Mutating a nanobody against ribosome-binding factor A

The target, ribosome-binding factor A from Bacteria candidate phyla: MQGKRLERVNQLIKEEISMLLQRELKDPRLGFVTVTEVDVTTDLKHAKVYVSVLGSEEQWASSFQALQSARGFVSNWLRRHLDLRATPEIAFRPDRSMEHAAHIQSLLAELRGKPDGERAEP

The starting nanobody, numbered sequentially along its chain: ELQLVESGGGLVQAGGSLTVSCAASGFTIGSYQMGWSRQAPGKERELVAGIRGNGITKYADTVKGRFTISRDNAKNTLYLQMNSLKPEDTAMYYCARAVLIRRPGVRNKVYWGQGTQVTVSG

Here is the predicted structure of the unmutated complex.
């Protein structure tokens, strides 16, 4: 599989799961979550979906309980909304890099005047 | 330029009420997951309240029934109405927004502002 195609599949899954969690998943245990990246295997059988949670350790645990319960719903959603021959098996993984929020905020302040809300920075 | 600017913090007596605001620029708030987190000295950061793009809200157990998150799309502003305030609510309050970046290979991000201080005295 070409690396360009793999990156596009990662992006499609990231977008679809991000929107699904915002719009369709109503589990009250789900807190403020962000899908940060997706890493699908080259055979498209498995996808790691990295998720960051804004909150306490208890809110992390509660949110991941919701995500684990939702795996079947997420897989079925992807099957219906993505044009893929096979839908990868989803595994949610924690992304703790956002716990350095002060550092990330400093980097954004240094780049003031070049906001990139929905676009990536070069 | 994407910006989140919190305001409305201050000193308030226990039992009182206060509304903090988060003015957004560079994007329209109604389509994004947003929330309020807080951090007091020596305590971990916790999500206080969140609102998803579809309007679903979530509250920390410590503030349920006392705090209300809302948004005004016409003013592009997120609010946290805080009633029945307690000294334990004393903290820096941060507005946050999840951002979907539509560039393959680039991680999604969370943006937040500099915070507004709420101090509740007996």
């Amino acid at each position: 599989m070409q690396g360009k195609r793999l990156e596009r599949v990662n992006q499609l899954i990231k977008e679809e799961i991000s929107m699904l969690l915002q719009r369709e998943l109503k589990d009250p245990r789900l807190g403020f979550v962000t899908v940060t990246e997706v890493d699908v295997t080259t055979d498209l059988k498995h996808a790691k979906v990295y998720v960051s949670v804004l909150g306490s350790e208890e809110q992390w645990a509660s949110s991941f309980q919701a995500l684990q319960s939702a795996r079947g719903f997420v897989s079925n959603w992807l099957r219906r909304h993505l044009d893929l021959r096979a839908t990868p098996e989803i595994a949610f993984r924690p992304d703790r890099s956002m716990e350095h929020a002060a550092h990330i905020q400093s980097l954004l302040a240094e780049l003031r005047g070049k906001p990139d809300g929905e676009r990536a920075e070069p | 330029e994407l910006q989140l600017v919190e305001s409305g913090g201050g000193l308030v007596q226990a039992g009182g009420s206060l509304t903090v605001s988060c003015a957004a620029s560079g994007f329209t708030i109604g389509s994004y997951q947003m929330g309020w987190s807080r951090q007091a000295p020596g305590k971990e950061r916790e999500l206080v309240a969140g609102i998803r793009g579809n309007g679903i809200t979530k509250y920390a157990d410590t503030v349920k029934g006392r705090f209300t998150i809302s948004r005004d799309n016409a003013k592009n502003t997120l609010y946290l109405q805080m009633n029945s305030l307690k000294p334990e609510d004393t903290a820096m309050y941060y507005c946050a927004r999840a951002v979907l970046i539509r560039r393959p290979g680039v991680r999604n991000k969370v943006y937040w502002g500099q915070g507004t201080q709420v101090t509740v005295s007996g």

Every structure and every effect on binding here is a prediction model's judgment of the interface, not a measurement.

1. Problem: How does G53Q + I56L + R102F + Y111F compare with the starting design? Solution: The calculation strongly disfavors it and finds no reliable binding arrangement. Originally, CDR3 Arg102 forms a salt bridge with target Glu15, while binder Ile56 and Tyr111 rest against target Lys26 and Leu108, respectively. Phenylalanine cannot replace that charge pairing, a plausible cost, although no mutation is tested separately.

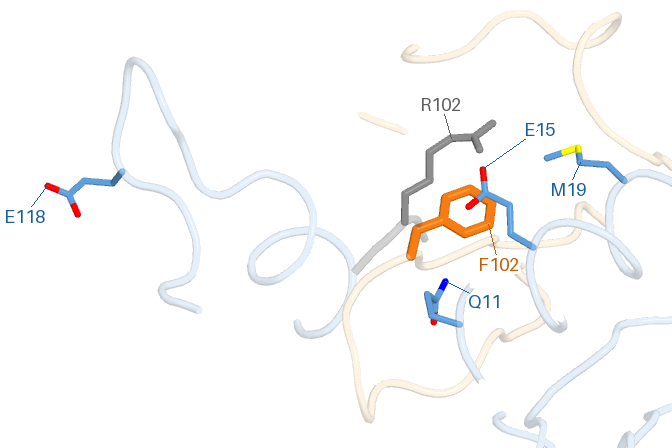
R102F beside target Gln11, Glu15 and Met19, with the old side chain gray, the new one orange and target residues blue. Throughout, dashed lines are the polar contacts of just the one model drawn; the discussion ignores those that don't recur across predictions.

2. Problem: What does P104I do on its own? Solution: It is heavily disfavored. Pro104 in CDR3 lies against target Glu7 and Gln11, and the mutant cannot be placed with confidence. Proline restricts the backbone, so the loop may depend on that stiffness in this particular sequence.

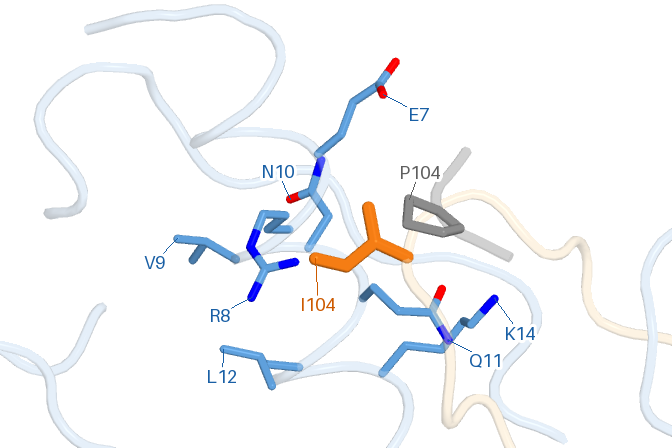
P104I overlaid on the earlier design's pose, near target Glu7, Arg8 and Gln11.

3. Problem: How does S31R + R102G + P104A + N108R fare? Solution: This mutant is strongly disfavored, with no dependable pose. It replaces binder Arg102 and Pro104 along with CDR3 Asn108, which hydrogen-bonds to the backbone of target Val35 and Thr36. A long arginine probably cannot reproduce the small amide's fit against that strand, but the other mutations may share the blame.

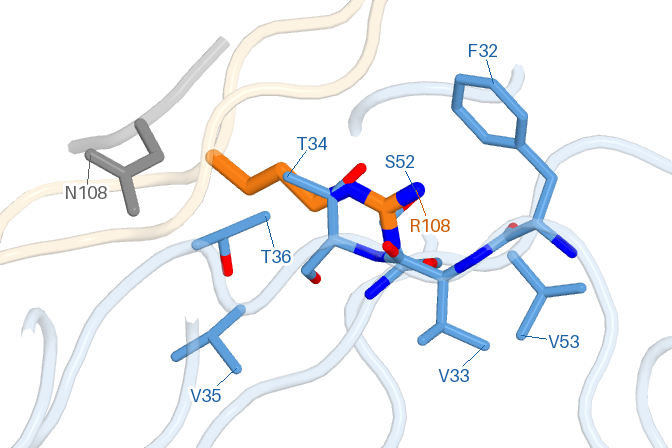
N108R overlaid on the earlier design's pose, near target Thr34, Val35 and Thr36.

4. Problem: What about I101E + P104I + K109Y, all in CDR3? Solution: The calculation disfavors it by a wide margin and leaves its placement uncertain. Binder Ile101 originally hydrogen-bonds through its backbone to target Gln11 and Lys14, while Lys109 only grazes the target. P104I is already costly alone, so little can be learned about its companions.

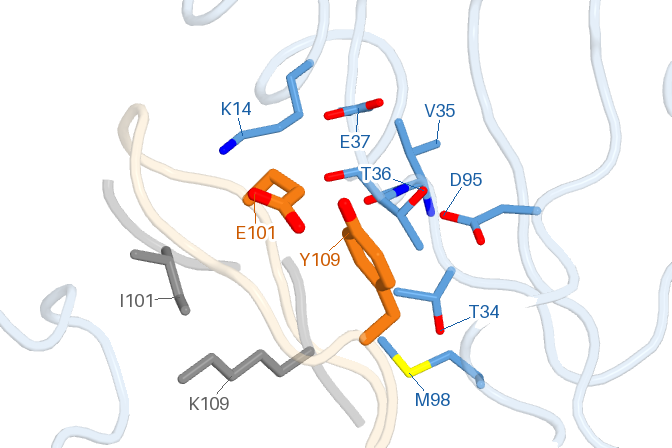
I101E and K109Y overlaid on the earlier design's pose, near target Lys14, Thr34 and Met98.

5. Problem: Where does R52N + V99Y + I101F + R103N land? Solution: It is strongly disfavored, and no convincing complex emerges. CDR2 Arg52 originally hydrogen-bonds to the backbone of target Leu21 and Leu25. Asparagine may be too short to reach, though the new aromatic rings in CDR3 could also disturb the fit.

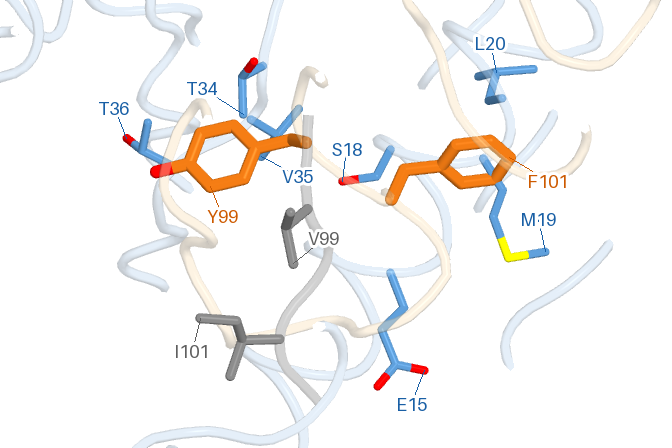
I101F and V99Y overlaid on the earlier design's pose, near target Glu15, Ser18 and Met19.

6. Problem: What happens with K109Y alone? Solution: The calculation sharply disfavors it and cannot settle on a pose. CDR3 Lys109 merely brushes target Thr34 and Met98, so its contacts do not explain the loss. Its charge or its influence on loop shape may matter.

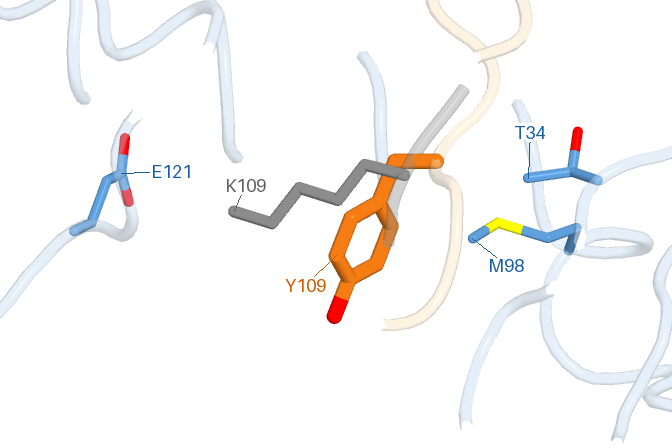
K109Y overlaid on the earlier design's pose, near target Thr34, Met98 and Glu121.

7. Problem: How does A98E + N108L + Y111I compare? Solution: This CDR3 mutant is heavily disfavored and has no trustworthy pose. Binder Ala98 sits against target Phe32, where a buried charge would probably be costly. Leucine at binder position 108 also lacks asparagine's side-chain hydrogen bonding to the target strand. Either could contribute.

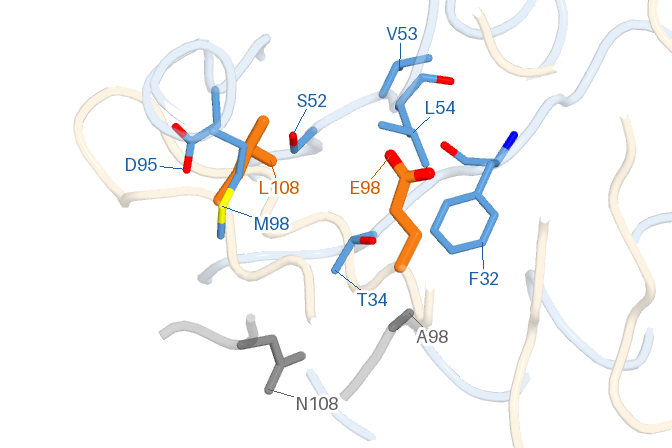
N108L and A98E overlaid on the earlier design's pose, near target Phe32, Thr34 and Leu54.

8. Problem: What does G53I + I101E + V110I do? Solution: It is favored by the calculation and becomes the running best. In CDR2, Gly53 hardly reaches target Gln22, whereas Ile53 nestles against Met19, Gln22 and Arg23 and makes a backbone hydrogen bond with Gln22. In CDR3, Ile110 keeps target Phe32 and trades Thr34 for Leu54 and Met98, while Glu101 preserves the existing backbone bonds. The pose shifts: binder Arg52 gains target Asp27 and Leu30, and framework contacts with target Ser56, Glu57 and Gln59 disappear. Fuller hydrophobic packing is a likely benefit, but the credit belongs to the set.

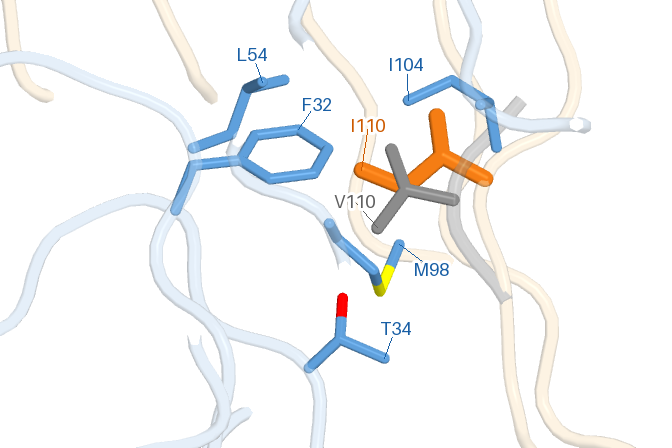
V110I beside target Phe32, Thr34, Leu54 and Met98.

9. Problem: How does Q33E + L100I + R102P fare on this new background? Solution: The calculation strongly disfavors it, offering no reliable pose. CDR1 Gln33 lies against target Gln22 and Phe32, and CDR3 Leu100 and Arg102 both meet target Glu15. Likely liabilities include a charge beside the aromatic ring, the lost salt bridge and proline's constraint on the loop.

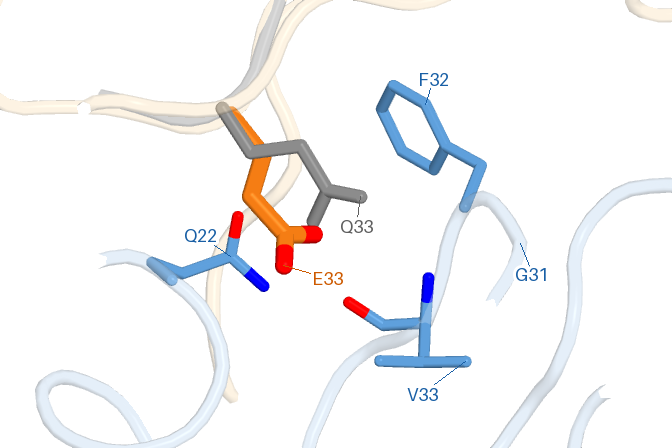
Q33E overlaid on the earlier design's pose, near target Gln22, Phe32 and Val33.

10. Problem: What comes of M34F + N54M + I56E + P104S? Solution: It is disfavored by a large margin, with its placement unresolved. In the running best, CDR2 Asn54 hydrogen-bonds to the backbone of target Gln22 and Leu25, and Ile56 leans on target Lys26. Methionine would give up the amide's bonding, and any attraction between the new glutamate and that lysine is apparently insufficient to rescue the set.

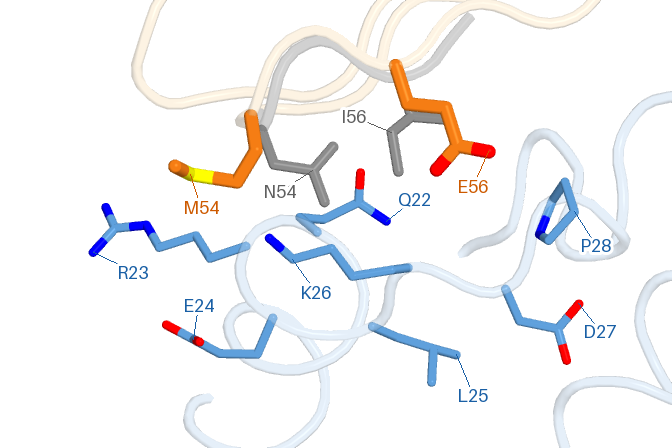
N54M and I56E overlaid on the earlier design's pose, near target Gln22, Arg23, Leu25 and Lys26.

11. Problem: What is the effect of K58N? Solution: The calculation favors it, and it joins the running best. CDR2 Lys58 touches target Gly31 and hydrogen-bonds to the backbone of Pro28, while Asn58 keeps only the Gly31 contact. The contacts therefore do not explain the gain. A short, neutral side chain may simply be easier to accommodate beside this target loop.

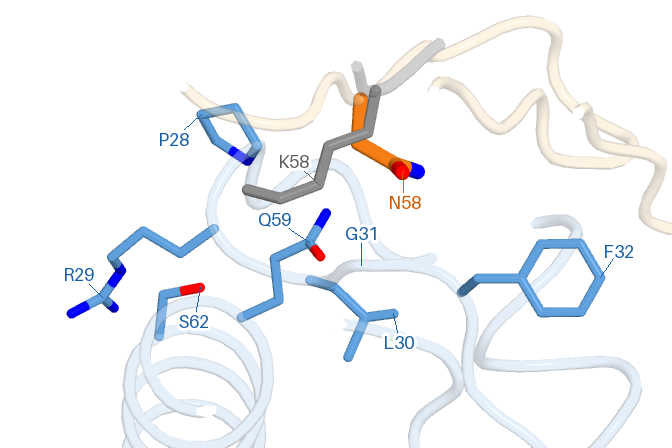
K58N beside target Pro28, Leu30 and Gly31.

12. Problem: How does L100I + E101D + P104A + Y111N compare? Solution: It is neither favored nor disfavored, so the running best stays. In CDR3, Ile100 adds target Ser18 and Met19 to its Glu15 contact, Asp101 retains the backbone bonds, and Ala104 meets target Glu7. Position 111 has no lasting contact either way. Binder Ile110 loses target Leu54, and binder Asp61 approaches the like-charged target Glu58, so gains and costs may cancel.

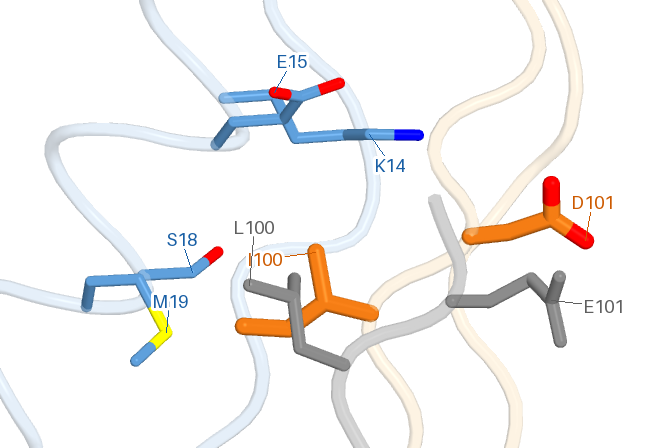
L100I and E101D beside target Lys14, Glu15, Ser18 and Met19.

13. Problem: What does I29V + Q33L + A98S change? Solution: The calculation is essentially indifferent, and the mutations are not kept. CDR1 Leu33 holds glutamine's contacts with target Gln22 and Phe32 but loses its hydrogen bond to the Val33 backbone. Binder Ser98 touches Phe32 as alanine does, and position 29 has no steady contact. A new bond from binder Asn54 to the target Arg23 backbone may offset the loss.

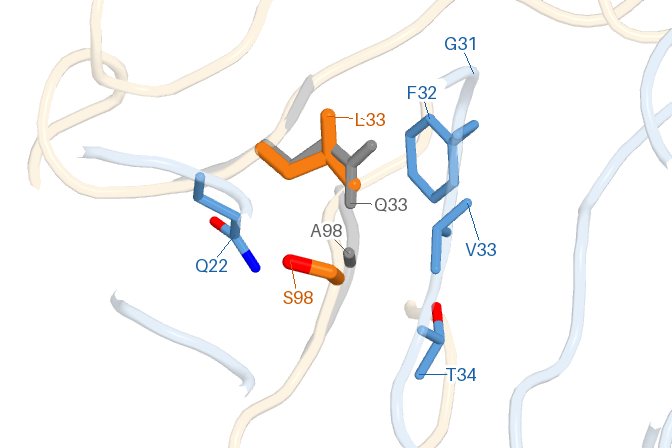
Q33L and A98S beside target Gln22, Phe32, Val33 and Thr34.

14. Problem: Where does Y32N + Q33L + A98S + P104I land? Solution: Favored by the calculation, it becomes the running best. Binder Leu33 again keeps its packing without the backbone bond, but Ser98 now hydrogen-bonds to target Thr34. Ile104 rests against target Glu7 and Gln11, where proline by now only skims Gln11. Binder Leu100 gains target Met19, and Asn108 bonds to target Ser18. Comparison with mutant 13 points toward P104I or Y32N, although position 32 makes no steady contact. P104I is strongly disfavored in the starting design, so its effect appears to depend on the surrounding sequence.

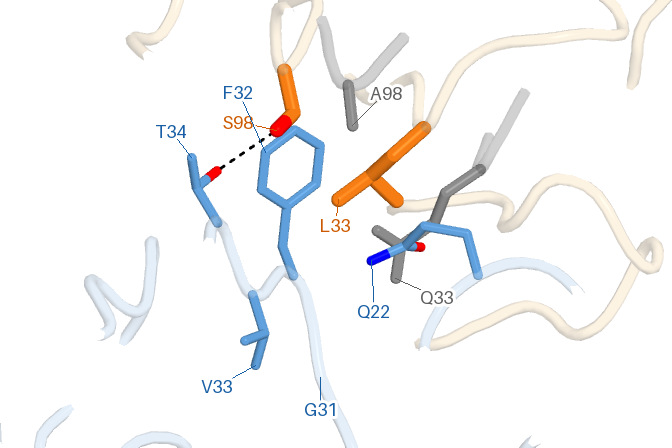
Q33L and A98S with target Gln22, Gly31, Phe32 and Thr34.

15. Problem: How does L33Q + N58Y + R103G fare? Solution: The calculation strongly disfavors it. Binder Gln33 recovers its bond to the target Val33 backbone, Tyr58 adds target Phe32, and position 103 remains marginal. However, binder Arg52 exchanges its bonds to the target Leu21 and Leu25 backbone for bonding to Leu30, and Ile53 loses target Met19. The bulky tyrosine may displace CDR2, or glycine may loosen CDR3.

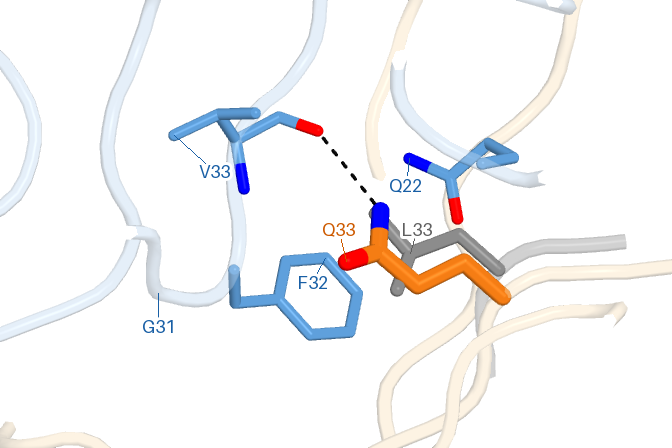
L33Q beside target Gln22, Phe32 and Val33.

The best design overall is mutant 14, which carries Y32N + Q33L + G53I + K58N + A98S + I101E + P104I + V110I. The calculation strongly favors it over the start and predicts its interface with confidence.

Its sequence: ELQLVESGGGLVQAGGSLTVSCAASGFTIGSNLMGWSRQAPGKERELVAGIRINGITNYADTVKGRFTISRDNAKNTLYLQMNSLKPEDTAMYYCARSVLERRIGVRNKIYWGQGTQVTVSG

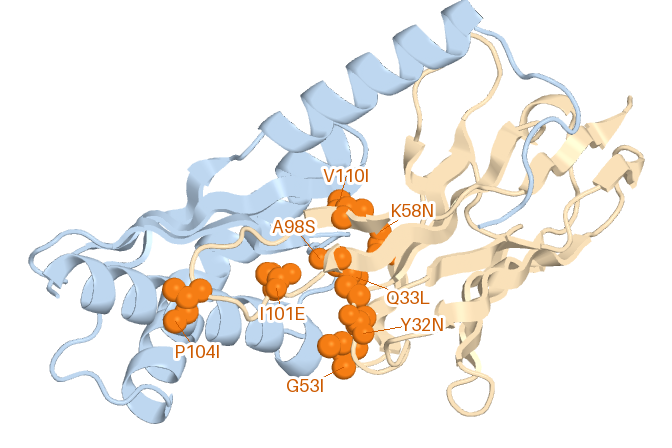
The final complex, with the target pale blue, the binder pale orange and side chains that differ from the start as orange spheres.

What does this target want from a binder? The predictions favor mostly nonpolar packing around target Phe32, supplied by binder Leu33, Leu47 and Ile110, with the small Ser98 also bonding to target Thr34. Along the target's helical surface, they favor aliphatic side chains: Ile53 and Leu100 against Met19 and, in a suitable background, Ile104 against Glu7 and Gln11.

The favored designs also keep their polar anchors. Binder Arg52 and Asn54 bond to the target backbone between Leu21 and Asp27, and Asn108 bonds to the strand at Val35 and Thr36. Binder Arg102 pairs with target Glu15, and Arg107 with target Glu37 and Asp95. At binder position 58, asparagine is preferred to lysine.

The predictions argue against tyrosine at binder position 109, at least in the starting design. More tentatively, because these mutations come in groups, they argue against removing the polar anchors, placing acidic residues at positions 33 or 98 beside target Phe32, or putting a large ring at position 58.